User: Which surface of the target, Fe2+ transport system protein A, does this antibody Fv cover?

Target: MDLSHVSTHQKVLIKAIHAQNVLKKRLLSLGLSVGKTVEVVETSLQKNTIKLALGFSSVALRLEEAKLIEVEALS

Starting design: VH: QVQLQQSGPRLVRPSQTLSLTCAISGDSISKALSDWSWIRQSPSRGLEWLGRTDSFPGWFNDYAVSVKSRITVNPDTSRNQFTLQLNSVTPEDTALYYCARTSQLPPPAGFDYWGQGTLVTVSS VL: QSALTQPASVSGSPGQSITISCTGTSSDIGKYDDVSWYQQHPDKAPKVLLYDVSKRPSGVSSRFSGSKSGNTASLTISGLQAEDQADYHCSSNADGYEVVFGGGTKLTVL

The predicted pose of the binder on its target:
């Protein structure tokens, strides 16, 4: 499943990033890499955004960007 | 149809700030998977990429090392436009300035829309 | 001055094929697979011909093709036509989130 369909307060493992070129480099520089665990802390349908926790920091993505990040639920 | 419309002065004196505006129609500056660049062209240097912005909060601008100390690119989401400011200009900054869009949607298409160009002369 | 090296000019006759080279380094063309090519007629903005080394946008003729080997990318124009007479520019992503261009190539169709 992709990151845009993850519920708030759920933790997931990044399995793949399907972005290419400059966008992939930007996502990696924000700390979004394969093998990283992230938590969805907020989704805004009005702004079309998702906010993620990465340990002590947070990042925001647009939902179209989150659709390019394949994840696995942590059970 | 996406159109990029440029405006700004054509003559700037040395040591002053060059300011140009790129107004976007048919697209949104805040649209995901796009970024917005300034590129200039001169006979001696050809095409030269200067910098880019993504208007989304928390993202960052990228600037060419050659101008990084003097350049600012500002998005304005309320006006659907972005600006170039280049400080402390010299005659070597004389060039034809373009704004352009990059789409990161698969498949990416490089700089797929360009403004009409603004010839800026830096002279006393 | 330009980070990528292109020949200053090339020429060909109608119906022939020509190739324009674009040589960079291991920090740009050698590393990234996002070489783009632009056609520019006099007094016009550049128009994208190819992206990602060899892909054509909708509406670009199949006479334009691209390839890359090592640090060198190539644009090939087959079946030359008079309207192909223009300046041609290559670009690549580079380290440091920069974009670099070649110096440009003037194509003359004789």
């Amino acid at each position: 499943m992709d990151l845009s369909h993850v519920s708030t307060h759920q933790k997931v493992l990044i399995k793949a990033i399907h972005a290419q070129n400059v966008l992939k480099k930007r996502l990696l520089s924000l700390g979004l890499s394969v093998g990283k665990t992230v938590e969805v802390v907020e989704t805004s349908l009005q702004k079309n955004t998702i906010k993620l926790a990465l340990g002590f920091s947070s990042v925001a993505l647009r939902l179209e960007e989150a659709k390019l990040i394949e994840v696995e639920a942590l059970s | 149809q996406v159109q990029l419309q440029q405006s700004g002065p054509r003559l700037v004196r040395p040591s002053q700030t060059l300011s140009l505006t790129c107004a976007i129609s048919g697209d949104s500056i805040s649209k995901a998977l796009s970024d917005w660049s300034w590129i200039r062209q001169s006979p001696s240097r050809g095409l030269e990429w200067l910098g880019r912005t993504d208007s989304f909060p928390g993202w960052f601008n990228d600037y060419a090392v050659s101008v990084k100390s003097r350049i600012t690119v500002n998005p304005d989401t309320s006006r659907n436009q972005f600006t170039l400011q280049l400080n402390s200009v010299t005659p070597e900054d004389t060039a034809l300035y373009y704004c352009a869009r990059t789409s990161q949607l698969p498949p990416p298409a490089g700089f797929d829309y360009w403004g009409q160009g603004t010839l800026v002369t830096v002279s006393s | 001055q330009s980070a990528l090296t292109q020949p200053a000019s090339v020429s060909g006759s109608p119906g022939q094929s020509i190739t324009i080279s674009c040589t960079g380094t291991s920090s740009d063309i050698g590393k990234y697979d996002d070489v783009s090519w632009y056609q520019q007629h006099p007094d016009k903005a550049p128009k994208v011909l190819l992206y990602d080394v060899s892909k054509r946008p909708s509406g670009v003729s199949s006479r334009f093709s691209g390839s890359k080997s090592g640090n060198t990318a190539s644009l090939t124009i087959s079946g030359l036509q008079a309207e192909d007479q223009a300046d041609y520019h290559c670009s690549s992503n580079a380290d440091g989130y920069e974009v670099v261009f070649g110096g440009g190539t003037k194509l003359t169709v004789l």

Model: In the modelled complex it covers the helical stretches V22 to L30 and E64 to L68, the strand V59 to R62, and the loop A19 to N21. All structures and shifts in binding here come from computation, not experiment. Numbering is sequential along each chain. Binder residues are marked heavy or light, and unmarked ones are the target's. Each mutant is built on and compared with the template, the best design so far.

User: What does heavy F60->T do in CDR-H2?

Model: The starting design has no reliable placement, so the phenylalanine's partners are unknown. The change is predicted to be deleterious. The mutant cannot be placed either, leaving no contacts to explain it.

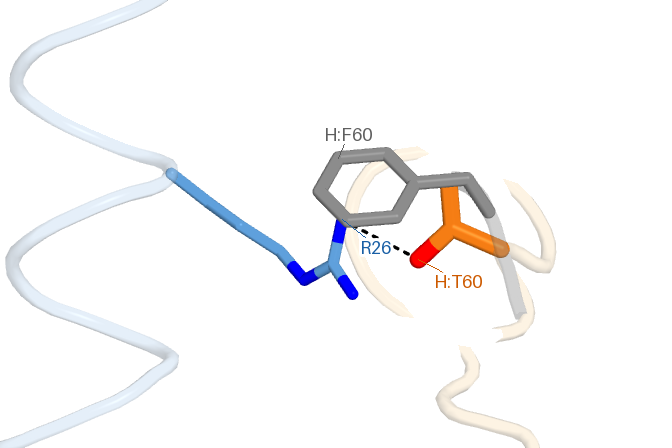
Heavy F60->T near target R26, with the old binder laid onto the new pose, the old side chain gray, the new one orange and target residues blue. These views use one predicted model apiece and draw its polar contacts as dashes; a bond that most other predictions lack is treated as absent in the text.

User: And heavy S34->R, in CDR-H1?

Model: The serine's contacts are likewise unknown. This mutant is predicted to bind better and becomes the template. The complex now has a defined pose, but the arginine makes no lasting target contact, so its effect may be indirect.

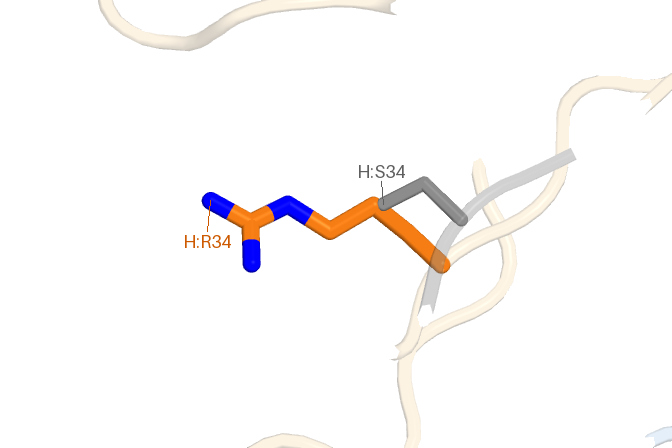
Heavy S34->R, with no target residue near enough to draw.

User: What about heavy F56->Q?

Model: This CDR-H2 ring rests against T49, A60, L61 and R62. With glutamine, the design is expected to be a far weaker binder. Its pose becomes uncertain, plausibly because a flexible polar group cannot replace a broad nonpolar face.

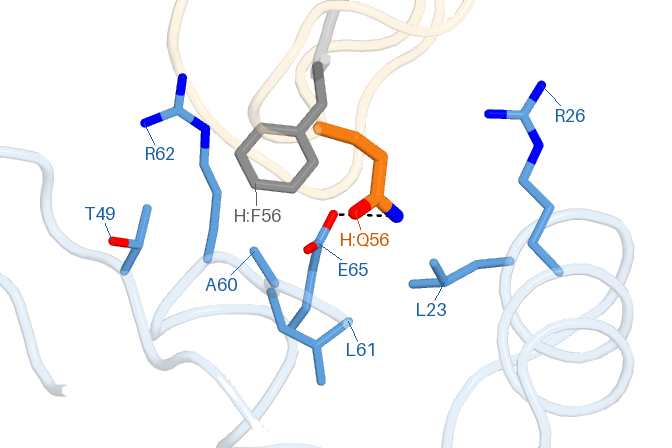
Heavy F56->Q among target residues including T49, A60, L61 and R62.

User: And heavy F56->R?

Model: Arginine replaces the same ring along the strand, and the mutant is predicted to bind worse, though the drop is smaller. No dependable pose emerges. Its long stem might recover some packing, but a positive charge seems ill suited beside R62.

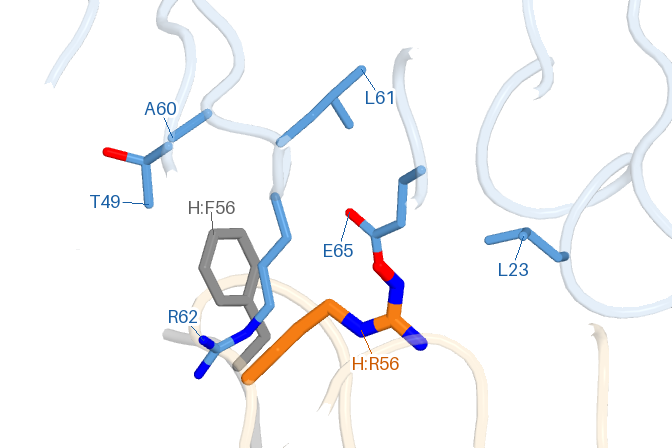
Heavy F56->R with target residues including L61, R62 and E65.

User: How does heavy F56->Y compare?

Model: This adds a hydroxyl to the ring lying on A60 and L61. The change is predicted to be strongly deleterious, and the placement is unresolved. All three replacements add polarity, which suggests the site prefers a wholly nonpolar side chain.

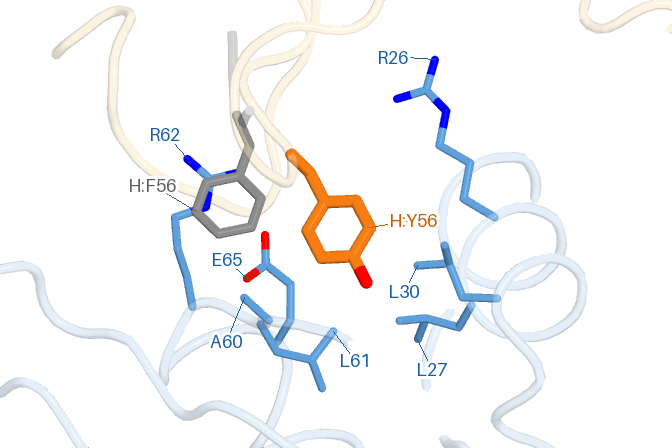
Heavy F56->Y with target residues including L27, L30 and L61.

User: What happens with heavy L33->F?

Model: The CDR-H1 leucine lies against E64. Phenylalanine is expected to give a much weaker binder. Without a trustworthy pose, crowding by the larger, stiffer ring is only a guess.

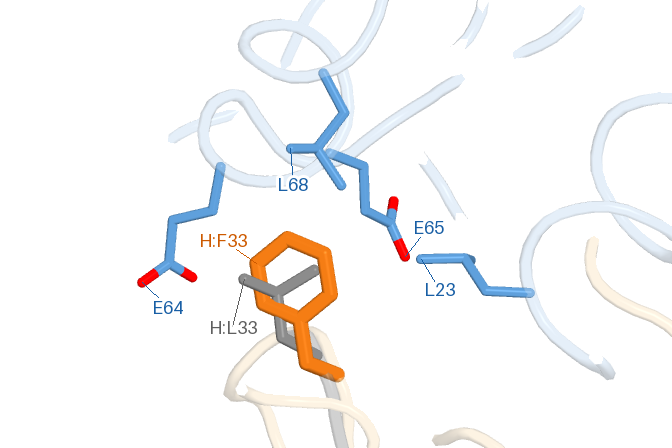
Heavy L33->F near target L23, E64, E65 and L68.

User: And light D34->N?

Model: This CDR-L1 aspartate sits against N21. The mutant is predicted to bind far worse and has no settled pose. Asparagine is nearly the same shape, so the negative charge may be what matters.

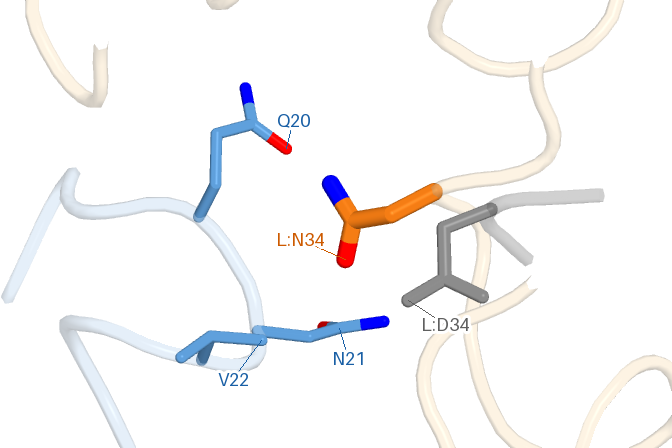
Light D34->N beside target Q20, N21 and V22.

User: What does heavy P57->L do?

Model: The CDR-H2 proline has no consistent target partner. Leucine is predicted to be beneficial and joins the template. It reaches L30 and V59, probably burying nonpolar surface. Heavy S55 also gains hydrogen bonds to R62, and heavy L33 meets E65. Heavy F56 leaves T49, while heavy D54 loses both its salt bridge to R62 and its unfavorable closeness to E65, so loop rearrangement may contribute.

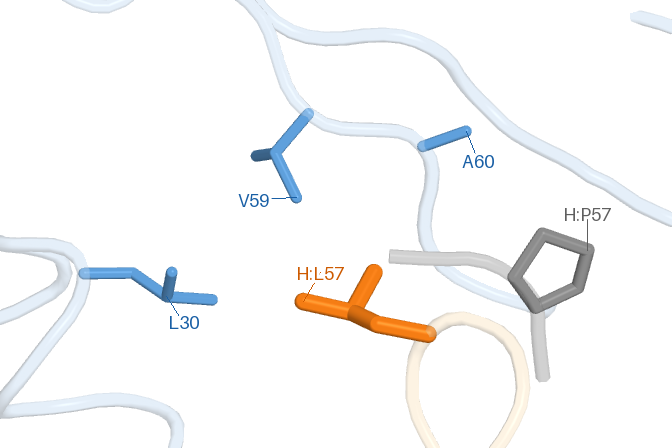
Heavy P57->L near target L30, V59 and A60.

User: How about heavy K31->S?

Model: This CDR-H1 lysine only grazes R62. The mutant is expected to be a far weaker binder. Serine grazes R62 too, but heavy A32 loses E65, heavy F56 trades L27 and L30 for V22, and heavy L57 picks up R26. The lysine may help position its neighbors.

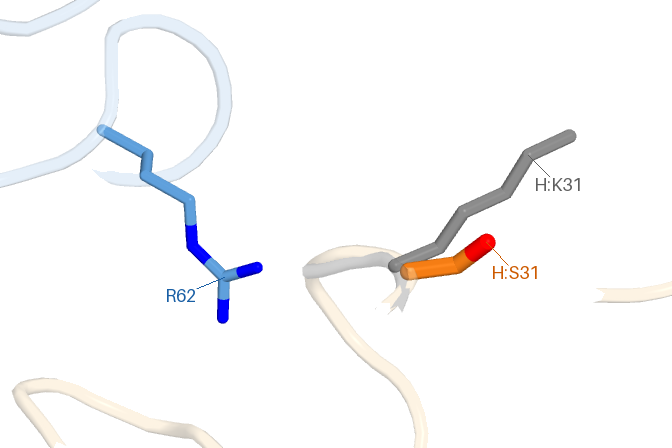
Heavy K31->S beside target R62.

User: And heavy A32->Y?

Model: The alanine, also in CDR-H1, nestles against R62, E64 and E65. Tyrosine is predicted to be highly deleterious. The pose becomes unclear, perhaps because a ring cannot fit where a methyl group sat.

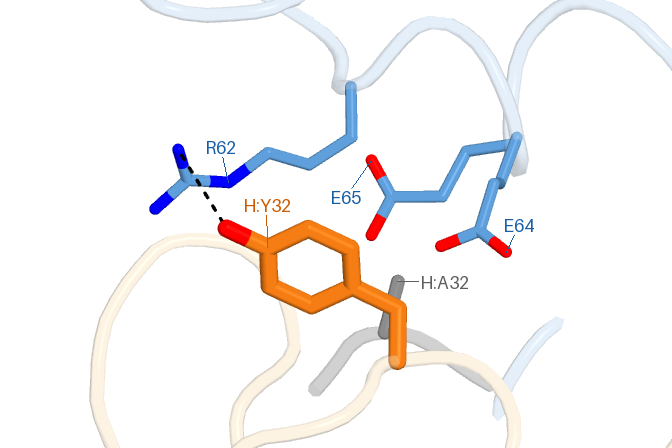
Heavy A32->Y with target R62, E64 and E65.

User: What about light D34->S?

Model: In the current template the aspartate just brushes N21. This mutant is predicted to bind much worse. Serine brushes N21 as well, so the contacts offer no explanation, although both serine and asparagine remove the charge.

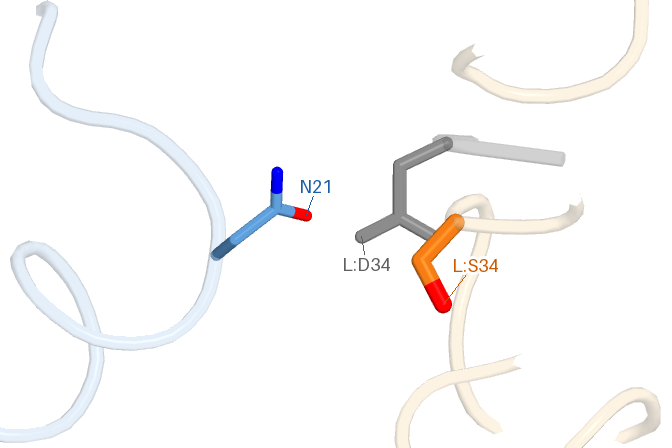
Light D34->S beside target N21.

User: How does heavy A32->E fare?

Model: It replaces the methyl group touching R62, E64 and E65. A far weaker binder is expected. Glutamate keeps those neighbors and forms a salt bridge with R62, but also approaches the like-charged E64. Repulsion may contribute, and the tyrosine result suggests size is a shared problem.

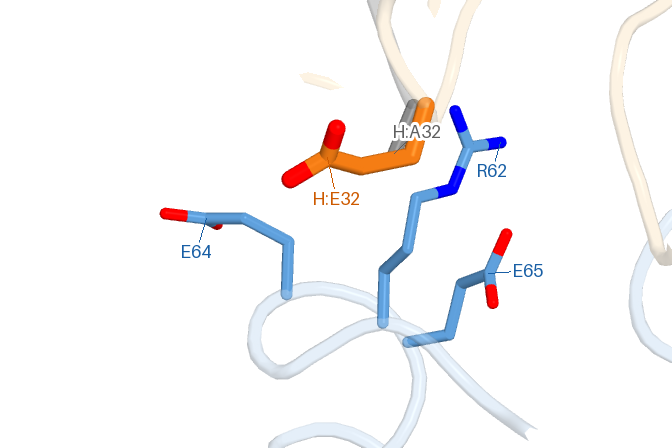
Heavy A32->E with target R62, E64 and E65.

User: And heavy R52->L?

Model: This CDR-H2 arginine leans on V22, close to the similarly positive R26. The change is predicted to be severely deleterious. No reliable pose remains to show why, but the arginine's packing or support of the loop presumably outweighs any repulsion.

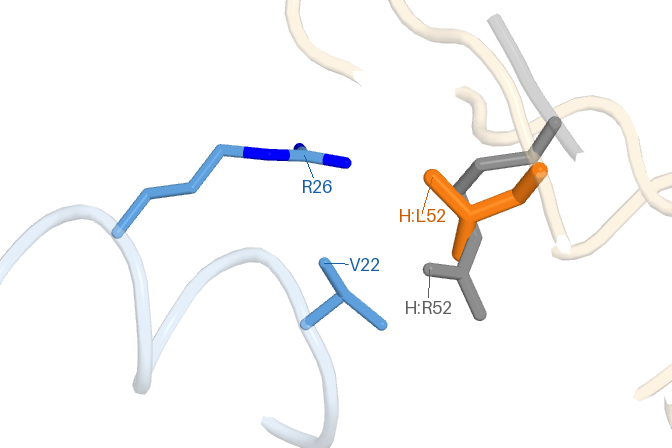
Heavy R52->L near target V22 and R26.

User: What does light V99->W do?

Model: The CDR-L3 valine makes no sustained contact with the target. With tryptophan the design is expected to be a stronger binder, and it becomes the template. The ring lies against N21, while light N93 switches its hydrogen bond from N21 to K25. The larger side chain probably fills space that valine cannot reach.

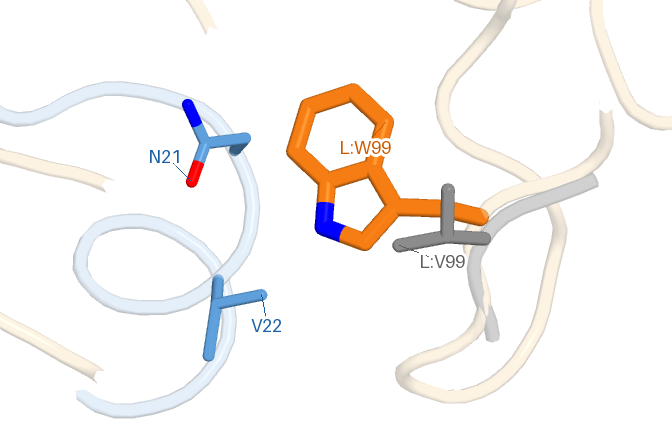
Light V99->W beside target N21 and V22.

User: And light Y32->W?

Model: This CDR-L1 tyrosine lies along K25. The mutant is predicted to bind worse. Tryptophan still touches K25, light D34 gains a salt bridge to K25 and a hydrogen bond to the N21 backbone, and light D52 meets Q20. These added contacts do not account for the decline.

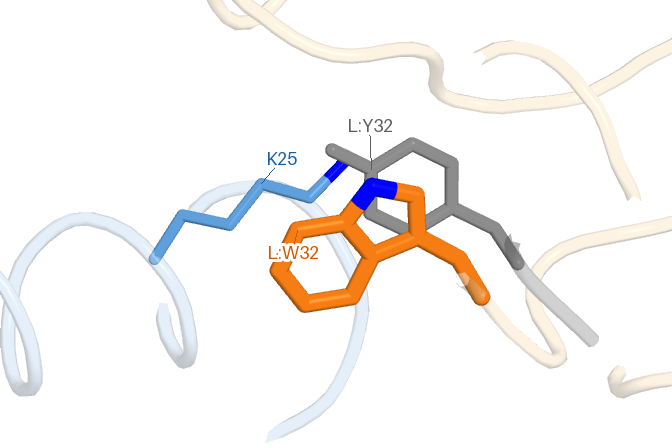
Light Y32->W beside target K25.

User: What about heavy D35->E?

Model: The CDR-H1 aspartate has no stable hold on the target. The change is predicted to be roughly neutral, so the template keeps aspartate. Glutamate reaches V22, but an acidic side chain probably gains little against a nonpolar one.

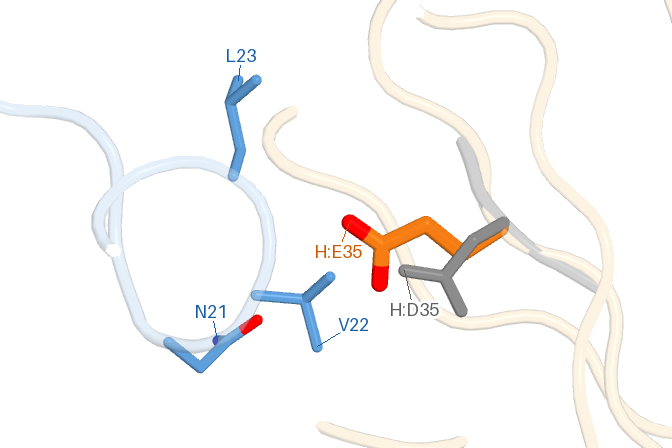
Heavy D35->E near target N21, V22 and L23.

User: And heavy D54->L?

Model: This CDR-H2 aspartate now forms a salt bridge with R26. Leucine is expected to make a weaker binder. It only skims L23, and the pose moves. Heavy A32 and heavy R34 gain polar links to E64, and heavy F56 reaches L68, but heavy A32, heavy L33 and heavy R52 lose R62, E65 and V22, respectively. The salt bridge likely helps anchor the binder.

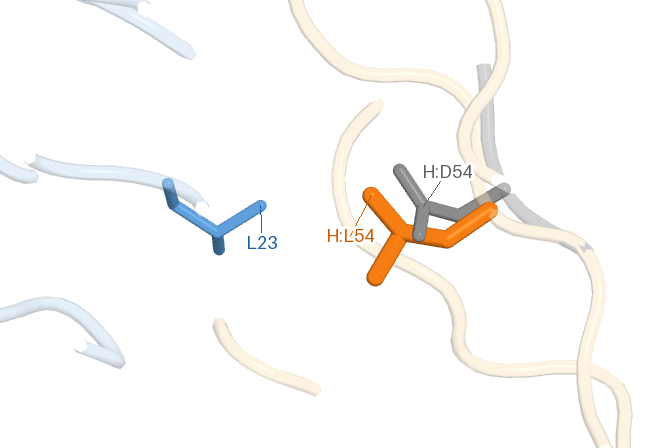
Heavy D54->L near target L23, with the old binder laid onto the new pose.

User: Which design comes out best overall?

Model: The one carrying heavy S34->R + heavy P57->L + light V99->W. It is predicted to bind far better than the start, with a confidently modelled interface.

Its sequence: VH: QVQLQQSGPRLVRPSQTLSLTCAISGDSISKALRDWSWIRQSPSRGLEWLGRTDSFLGWFNDYAVSVKSRITVNPDTSRNQFTLQLNSVTPEDTALYYCARTSQLPPPAGFDYWGQGTLVTVSS VL: QSALTQPASVSGSPGQSITISCTGTSSDIGKYDDVSWYQQHPDKAPKVLLYDVSKRPSGVSSRFSGSKSGNTASLTISGLQAEDQADYHCSSNADGYEWVFGGGTKLTVL

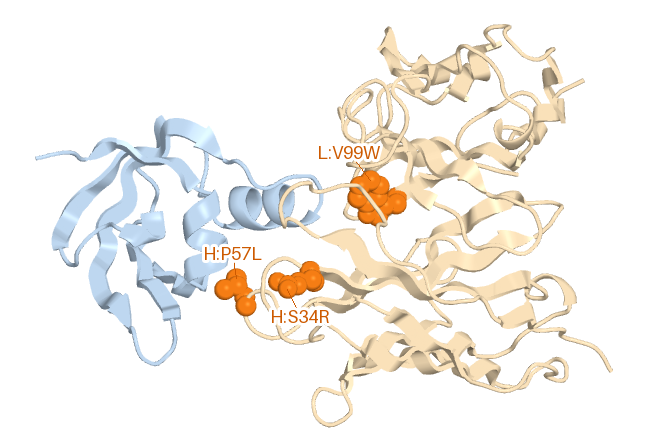
The whole final complex, with the target pale blue, the binder pale orange and side chains that differ from the start as orange spheres.

User: So what does this target want from a binder?

Model: The predictions favor a nonpolar center, with heavy F56 among L23, L27, L30 and L61, and heavy L57 on L30 and V59. Around it, acidic heavy D54 and heavy D62 pair with R26, which aromatic heavy F60 also touches. Heavy S55 hydrogen bonds to R62, while small heavy A32 and aliphatic heavy L33 fit against E64 and E65. On the light side, they favor a large ring at light 99 against N21, tyrosine at light 32 along K25, and an acid at light 34.

They also favor basic side chains at heavy 31, 34 and 52, although direct contacts explain little of that. They disfavor polarity at heavy 56, extra bulk at heavy 32, heavy 33 or light 32, and loss of the acid at heavy 54 or light 34.